The target was an archaeal MPN domain-containing protein with the sequence: MWLIKKDTLQMIMEASKDSYPREFGALLRAEDNVIYEIALVPGTIQSDRYTLFYMYSKPIDFSLVGSVHSHPSGITKPSDEDLRMFSLTGKIHIIVGYPYNLKDYSAYDRSGNKVPLEIIGD

The starting antibody Fv, numbered sequentially along each chain, was: VH: QVQLVQSGAEVKKPGASVKVSCKASGYNIRKYAINWMRQAPGQGLEWMGWILGHFDTETYADKFQGRVTFTLDTSISTAYMELSRLRSDDTAVYYCARLAGGDSEDDLEYWGQGTLVTVSS VL: DVVMTQSPLSLPVTLGQPASISCRSSQSLLISDGNNGLHWYLQKPGQSPQLLIYLASNRYSGVPDRFSGSGSGTDFTLKISRVEAEDVGVYYCMQPKDIPITFGQGTKLEIK

Structure prediction before any mutation:
């Protein structure tokens, strides 16, 4: 079961608002299936896409488990491009949607199956 | 220090398979992608794909999809490229490489020495 | 696939003279961070390729300052201000921006 710290999800929502109408993207750090931080890498903060080469050409630390990105449309279902990237960037993937309230998210496994994600307090 | 050392030259008949090894030393092989390239005699470089151990992911160029497989054996820090159903136009030098992203002084690039695979009747 | 086209394919040069190699991509290599995903390599005879220039204009570690890269979008240039004997080999441009990673055809630099 995947968990996310409330502060971490709030930070994702605020970053997504600041990027609007562009997409926000980052990698996720977890310990014991608790997502506690995002990682910004070259090519992951952009409106349209990630640059996979630059992500794979940096040392990957073992806390990195997946990805998050925002949909300005408000739709939290993955596109075909999102599904391809999910298969390449880890075990857990979060899509947040406009208007980026704390409830405006969905989580997926690497195959694009919707999975539960619970928010935990500090 | 980082080093990539590949297995020796191979001669194969059409229809066979070849498995080239690439032993990495000086770093954790799971942390960076290992890229595979080839170069036919007198020709340019061609990217075949990559493997990243941490995410358990492989990407293959469409031309090789279905014929090439990348694997890692992290216990001996070794990457493998296996190419099946060999044809004479698969004759090439095959390279493994850890390519640099380029945004810091510690972002260094390493290539194996190359492995000649000759496919002939 | 992004097609990389180099010019010239053969470049005979007198020692000490400048050399210039062009690379054109079929699609823009501009990345969202403002860099261009374009690298230059030299493959000396009998050796593996070695990185010279990354992100269009940055010299890789240990590369002499007589090598410089420029360009943006779809048109890129590698310049050698004064060719030395050790510069002999085949030069490749490469784009890692889109999968599959693709290379130019190569430019063979020779001393005439």
């Amino acid at each position: 079961m995947w968990l996310i710290k409330k502060d971490t999800l709030q930070m994702i929502m605020e970053a997504s608002k600041d990027s609007y109408p562009r997409e926000f993207g980052a990698l996720l750090r977890a310990e014991d299936n608790v997502i506690y931080e995002i990682a910004l890498v070259p090519g992951t903060i952009q409106s349209d896409r990630y640059t996979l080469f630059y992500m794979y050409s940096k040392p990957i630390d073992f806390s990195l488990v997946g990805s998050v990105h925002s949909h300005p449309s408000g739709i939290t279902k993955p596109s075909d491009e999102d599904l391809r990237m999910f298969s390449l960037t880890g075990k857990i993937h979060i899509i947040v949607g406009y208007p980026y309230n704390l409830k405006d998210y969905s989580a997926y496994d690497r195959s694009g199956n919707k999975v539960p994600l619970e928010i935990i307090g500090d | 220090q980082v080093q990539l050392v590949q297995s020796g030259a191979e001669v194969k008949k059409p229809g066979a398979s070849v498995k080239v090894s690439c032993k990495a030393s000086g770093y954790n092989i799971r942390k960076y992608a290992i890229n595979w390239m080839r170069q036919a005699p007198g020709q340019g470089l061609e990217w075949m794909g990559w493997i990243l151990g941490h995410f358990d992911t492989e990407t293959y160029a469409d031309k090789f999809q279905g014929r090439v497989t990348f694997t890692l054996d992290t216990s001996i820090s070794t990457a493998y490229m296996e190419l099946s159903r060999l044809r004479s136009d698969d004759t090439a030098v095959y390279y493994c490489a850890r390519l640099a992203g380029g945004d810091s002084e510690d972002d260094l690039e390493y290539w194996g020495q190359g492995t000649l695979v000759t496919v002939s009747s | 696939d992004v097609v990389m086209t180099q010019s010239p394919l053969s470049l005979p040069v007198t020692l000490g003279q400048p050399a210039s190699i062009s690379c054109r991509s079929s699609q823009s290599l501009l990345i969202s961070d403002g860099n261009n995903g374009l690298h230059w390599y030299l493959q000396k005879p009998g050796q593996s390729p070695q990185l010279l220039i990354y992100l269009a204009s940055n010299r890789y570690s240990g590369v002499p300052d007589r090598f410089s890269g420029s360009g943006s979008g779809t048109d890129f240039t590698l310049k050698i201000s004064r060719v030395e004997a050790e510069d002999v080999g085949v030069y490749y441009c490469m784009q890692p921006k889109d999968i599959p990673i693709t290379f130019g055809q190569g430019t063979k630099l020779e001393i005439k």

Every structure and every judgement of binding here came from computation, not from experiment.

Heavy-chain F55N produced a large predicted loss against the starting design, which remained the incumbent. Phe55, in CDR-H2, had rested against target Thr89 and Gly90 while its backbone hydrogen-bonded to target Arg110. With asparagine there, the complex could not be modelled reliably. Asparagine retains the same backbone groups, so the likelier cause was removal of the broad, nonpolar ring.

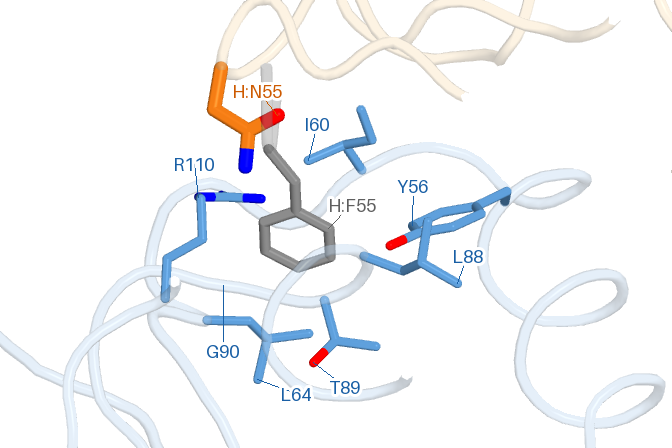
Heavy-chain F55N, with the old side chain in gray, the new one in orange, and target residues including Thr89, Gly90 and Arg110 in blue. Only one of the repeated predictions is pictured each time, with dashes for its possible hydrogen bonds; the text follows the consensus of the predictions, so the two can differ.

Heavy-chain F55G also gave a large predicted loss and was discarded. Glycine left no side chain to cover target Thr89 and Gly90, and no dependable binding arrangement emerged. The similar results with a polar replacement and with outright truncation suggested that the phenylalanine ring helped to anchor CDR-H2.

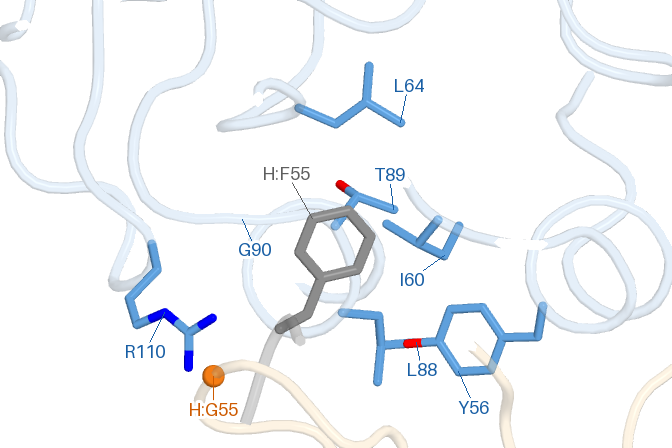
Heavy-chain F55G, superimposed on the earlier design's pose, near target Thr89, Gly90 and Arg110.

Heavy-chain A100S, in CDR-H3, brought a predicted gain and became the incumbent. Alanine had only grazed target Phe53 and Ser57, and serine did the same, so the contacts did not explain the result. A small hydroxyl group may have suited the loop's conformation or its exposure to solvent.

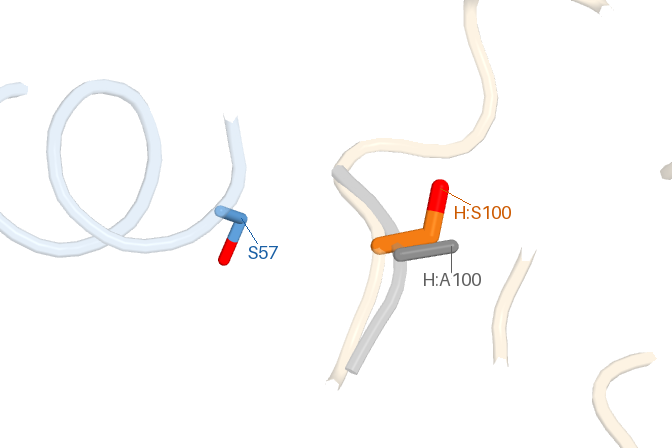
Heavy-chain A100S beside target Ser57.

A large predicted loss followed heavy-chain L99N, leaving the incumbent in place. Leu99 of CDR-H3 had lain against target Phe53, whereas the asparagine variant could not be placed on the target with confidence. The two side chains are similar in size, which pointed to polarity as the problem: an amide is costly to remove from water and gains little from a phenyl ring.

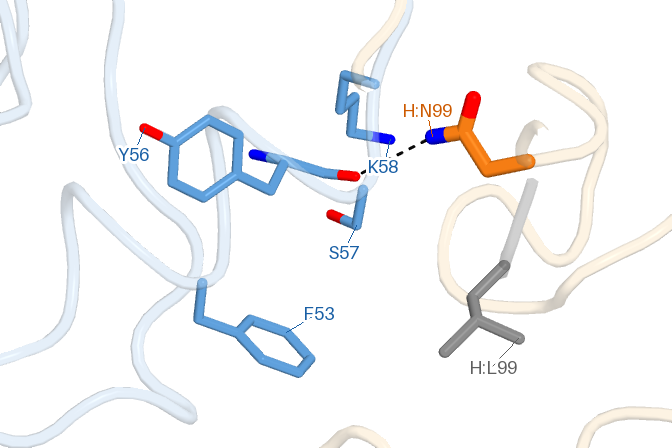
Heavy-chain L99N with target Phe53, Tyr56, Ser57 and Lys58.

Light-chain S32H left predicted binding essentially unchanged and was not carried forward. Ser32, in CDR-L1, had contacted target Asp48 and hydrogen-bonded to it through both backbone and side chain. Histidine preserved these interactions and also reached target Pro42, while heavy-chain Phe55 lost contact with target Met55. Either polar side chain could apparently partner the aspartate.

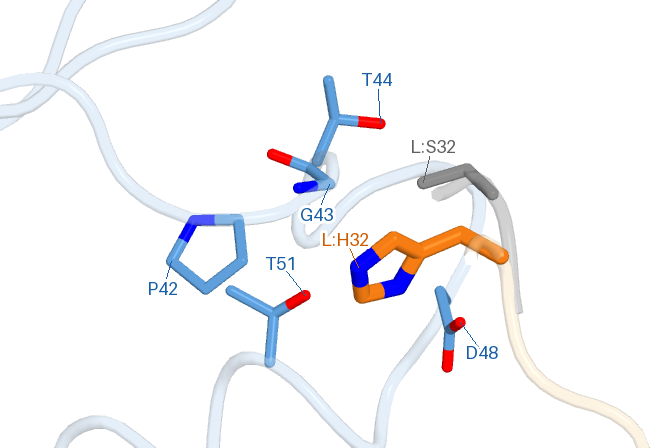
Light-chain S32H near target Pro42 and Asp48.

Heavy-chain T57I, in CDR-H2, incurred a large predicted loss and was set aside. Thr57 had sat against target Leu88, but no trustworthy complex was obtained with isoleucine. Although a hydrophobic residue might seem a natural partner for leucine, the mutation added bulk and removed a hydroxyl that had bonded to target Tyr56 in the starting model. Either change could have mattered.

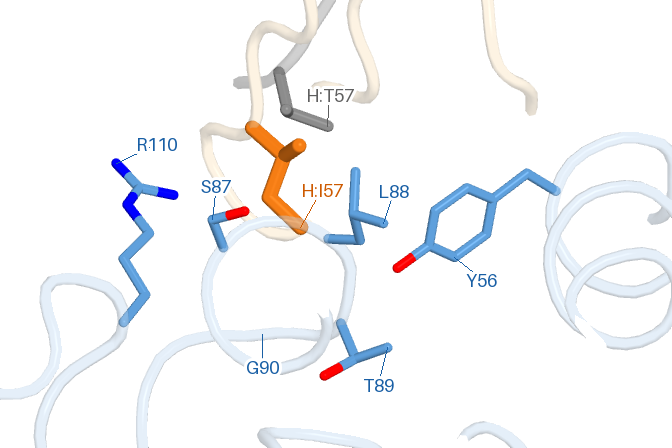
Heavy-chain T57I among target residues including Tyr56, Leu88 and Thr89.

With heavy-chain G101A came a predicted gain, and the incumbent became A100S+G101A. Gly101 of CDR-H3 had made only glancing contact with target Tyr50, Phe53 and Ser57, whereas alanine settled against target Tyr54. Its methyl group plausibly gave the aromatic ring a small nonpolar surface to meet, and it may also have restrained a loop that glycine left flexible.

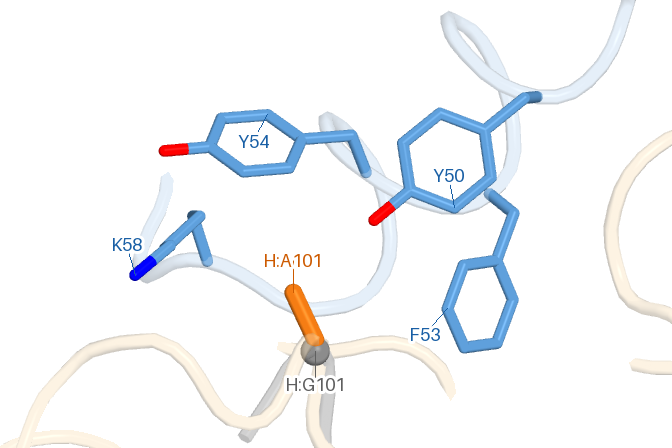
Heavy-chain G101A with target Tyr50, Phe53, Tyr54 and Lys58.

Light-chain P96W resulted in a predicted loss, so proline was retained. In CDR-L3, Pro96 had fitted against target Tyr50 and Phe53. Tryptophan kept Phe53, left Tyr50 and extended to target Tyr56 and Ser57. In the heavy chain, Ala33 lost its backbone hydrogen bond with target Tyr56, Tyr32 parted from target Ser57, and Trp50 from target Phe53. New contacts formed at heavy-chain Arg30, Phe55 and Ala101, but the indole appeared to have displaced more valuable ones by intruding on surface the heavy chain already occupied.

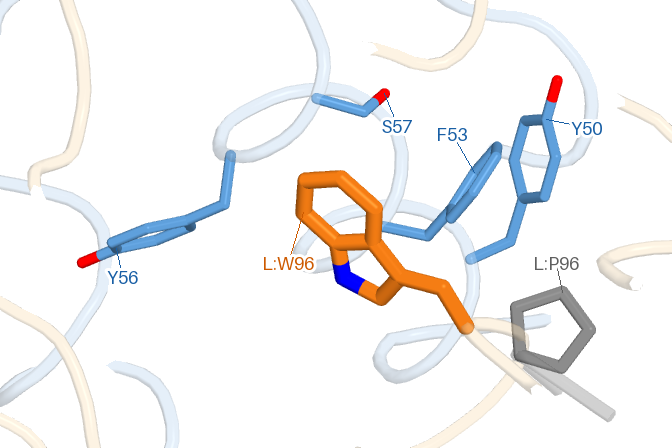
Light-chain P96W with target Tyr50, Phe53, Tyr56 and Ser57.

Heavy-chain S104N made no appreciable difference to the prediction, and the incumbent stood. Both serine and asparagine merely brushed target Lys58 from this CDR-H3 position, although heavy-chain Asp103 lost its packing against target Tyr54 in the variant. The result was consistent with a peripheral site that tolerated either small polar residue.

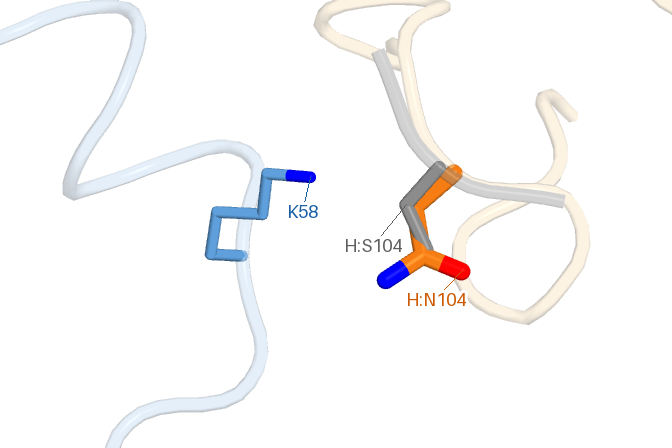
Heavy-chain S104N beside target Lys58.

Heavy-chain T57W led to a large predicted loss and was rejected. Threonine had contacted target Tyr56 and Leu88 in the incumbent. Tryptophan gave up Tyr56 and spread across target Leu88, Thr89, Gly90 and Arg110. Its neighbours changed partners too: heavy-chain His54 gained a hydrogen bond to the backbone of target Phe62, and heavy-chain Phe55 reached target Leu64 and Val65 but lost its backbone bond to Arg110. Taken with T57I, this suggested that the site needed a compact, perhaps polar residue, and that wider contact could not compensate for disturbing CDR-H2.

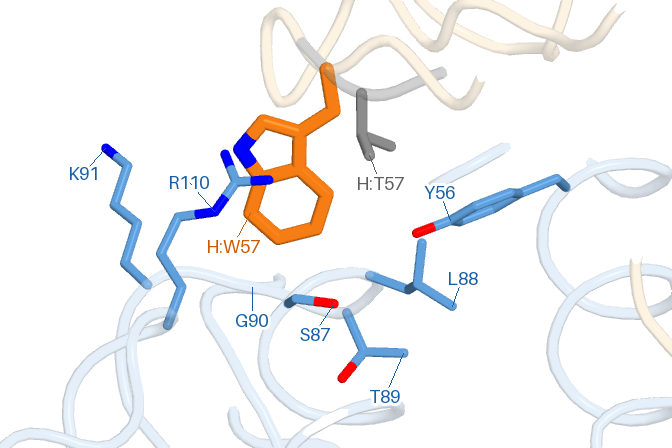
Heavy-chain T57W near target Tyr56, Leu88, Thr89, Gly90 and Arg110.

For light-chain D98P, in CDR-L3, the outcome was a predicted loss, and aspartate stayed. Asp98 had been in marginal contact with target Arg49 in the incumbent, as proline was afterwards. Elsewhere, heavy-chain Arg30 gained packing against target Phe62, and heavy-chain Asp103 lost its packing against target Tyr54. These changes offered no clear explanation. Asp98 had formed a salt bridge with Arg49 in the starting model, however, so the missing charge may have contributed, as may proline's constraint on the backbone.

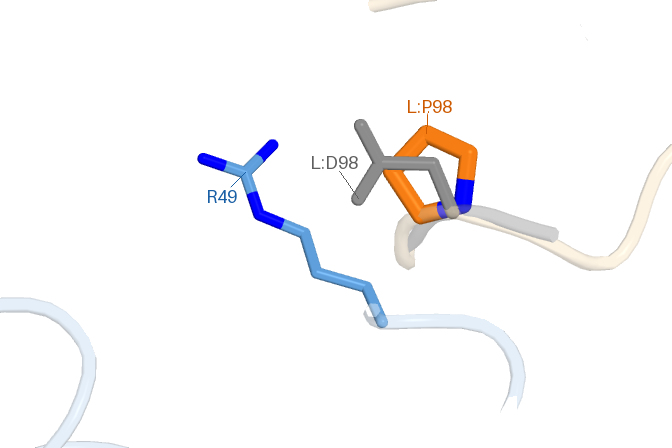
Light-chain D98P beside target Arg49.

Heavy-chain A33L registered a predicted loss and was not adopted. Ala33, in CDR-H1, had both touched target Tyr56 and shared a backbone-to-backbone hydrogen bond with it, and leucine maintained these interactions. The differences lay elsewhere. Heavy-chain Trp50 lost contact with target Tyr56, light-chain Ser32 lost its backbone bond to target Asp48, and heavy-chain Phe55 picked up target Tyr56, Leu64 and Val65. Where the backbones approached so closely, the larger side chain probably fitted only at its neighbours' expense.

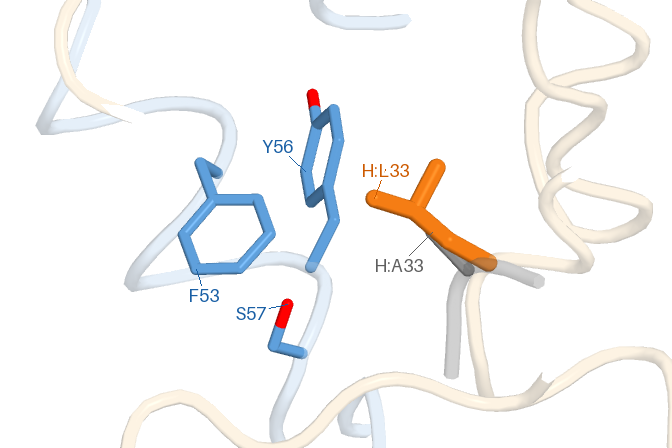
Heavy-chain A33L with target Phe53, Tyr56 and Ser57.

Heavy-chain L99K caused a large predicted loss, and leucine was kept. Leu99 had been seated against target Phe53, and the lysine variant yielded no convincing model of the complex. Lysine has a long aliphatic stem, but its charged tip is difficult to bury. Together with L99N, this implied a need for a nonpolar partner for the target ring.

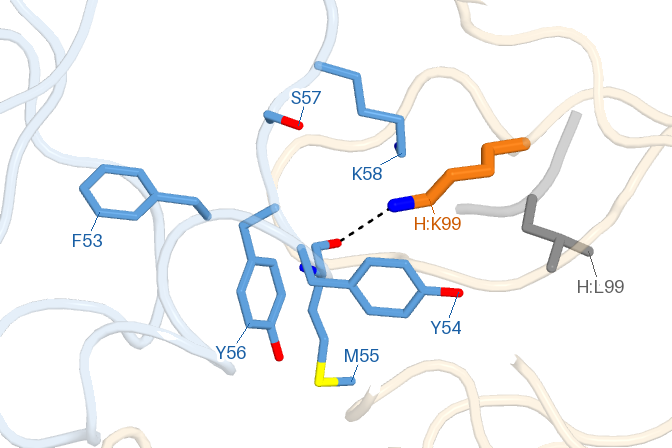
Heavy-chain L99K alongside the target segment from Phe53 to Lys58.

Heavy-chain L52V, in CDR-H2, delivered a predicted gain, making L52V+A100S+G101A the incumbent. Leucine had contacted target Tyr56 and Ile60. The shorter valine retained only Tyr56, and heavy-chain Phe55 now met that tyrosine as well. Trimming the side chain while keeping it hydrophobic may have given the nearby ring room to settle, outweighing the contact surrendered.

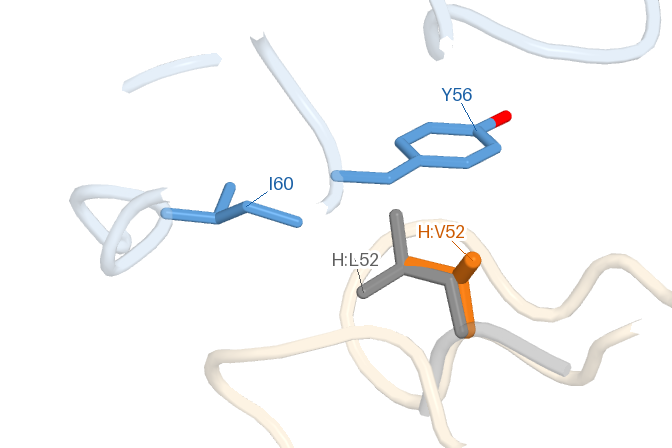
Heavy-chain L52V with target Tyr56 and Ile60.

Heavy-chain A101G, which restored the starting residue, gave a predicted loss and was dropped. Alanine's packing against target Tyr54 gave way to faint contacts with target Tyr50, Phe53 and Ser57. Heavy-chain Asp103 also lost its hydrogen bond and packing with Tyr54, although light-chain Ser32 gained packing against target Asp48. The reversal supported the inference that the methyl group helped hold CDR-H3 against Tyr54, with either leucine or valine at heavy-chain position 52.

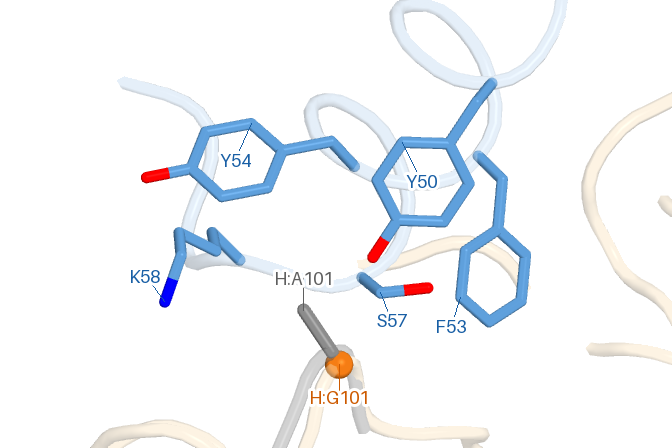
Heavy-chain A101G with target Tyr50, Phe53, Tyr54, Ser57 and Lys58.

The best design overall was heavy-chain L52V+A100S+G101A, which showed a large predicted gain over the start and an interface modelled with moderate confidence. Its sequence was: VH: QVQLVQSGAEVKKPGASVKVSCKASGYNIRKYAINWMRQAPGQGLEWMGWIVGHFDTETYADKFQGRVTFTLDTSISTAYMELSRLRSDDTAVYYCARLSAGDSEDDLEYWGQGTLVTVSS VL: DVVMTQSPLSLPVTLGQPASISCRSSQSLLISDGNNGLHWYLQKPGQSPQLLIYLASNRYSGVPDRFSGSGSGTDFTLKISRVEAEDVGVYYCMQPKDIPITFGQGTKLEIK

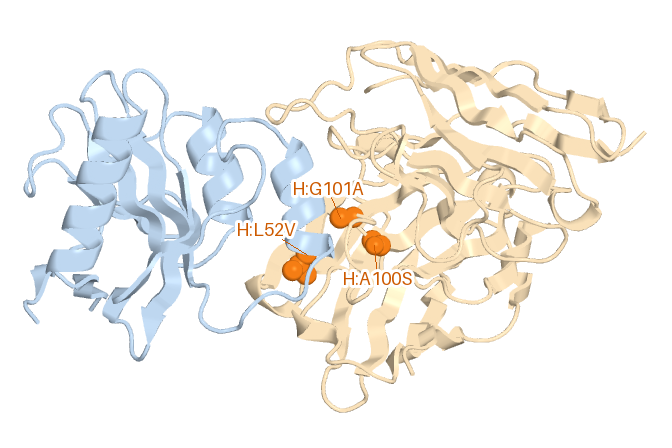
The whole final complex, with the target in pale blue, the binder in pale orange, and side chains that differ from the start as orange spheres.

The predictions favored a binder that fitted closely around the target's aromatic stretch from Tyr50 to Phe62. In the heavy chain, they favored nonpolar Leu99 against target Phe53 and aromatic Phe55 over target Thr89 and Gly90. Around these, compact heavy-chain residues were preferred: Ala33 and Val52 at target Tyr56, Thr57 at target Leu88, and alanine over glycine at position 101, facing target Tyr54. Serine was preferred to alanine at heavy-chain position 100 for reasons the contacts did not reveal.

Polar interactions bordered this core in the final model. Heavy-chain Asp103 and Asp107 formed salt bridges with target Lys58, light-chain Asp98 paired with target Arg49, and light-chain Ser32 hydrogen-bonded to target Asp48, a role histidine also filled. Heavy-chain Tyr32, Trp50 and His54 supplied further packing, although they, like the heavy-chain aspartates, were never varied. The predictions disfavored polar or charged residues at heavy-chain 99, removal of the ring at heavy-chain 55, proline at light-chain 98, and added bulk at heavy-chain 33 and 57 or light-chain 96, even where that bulk reached more of the target.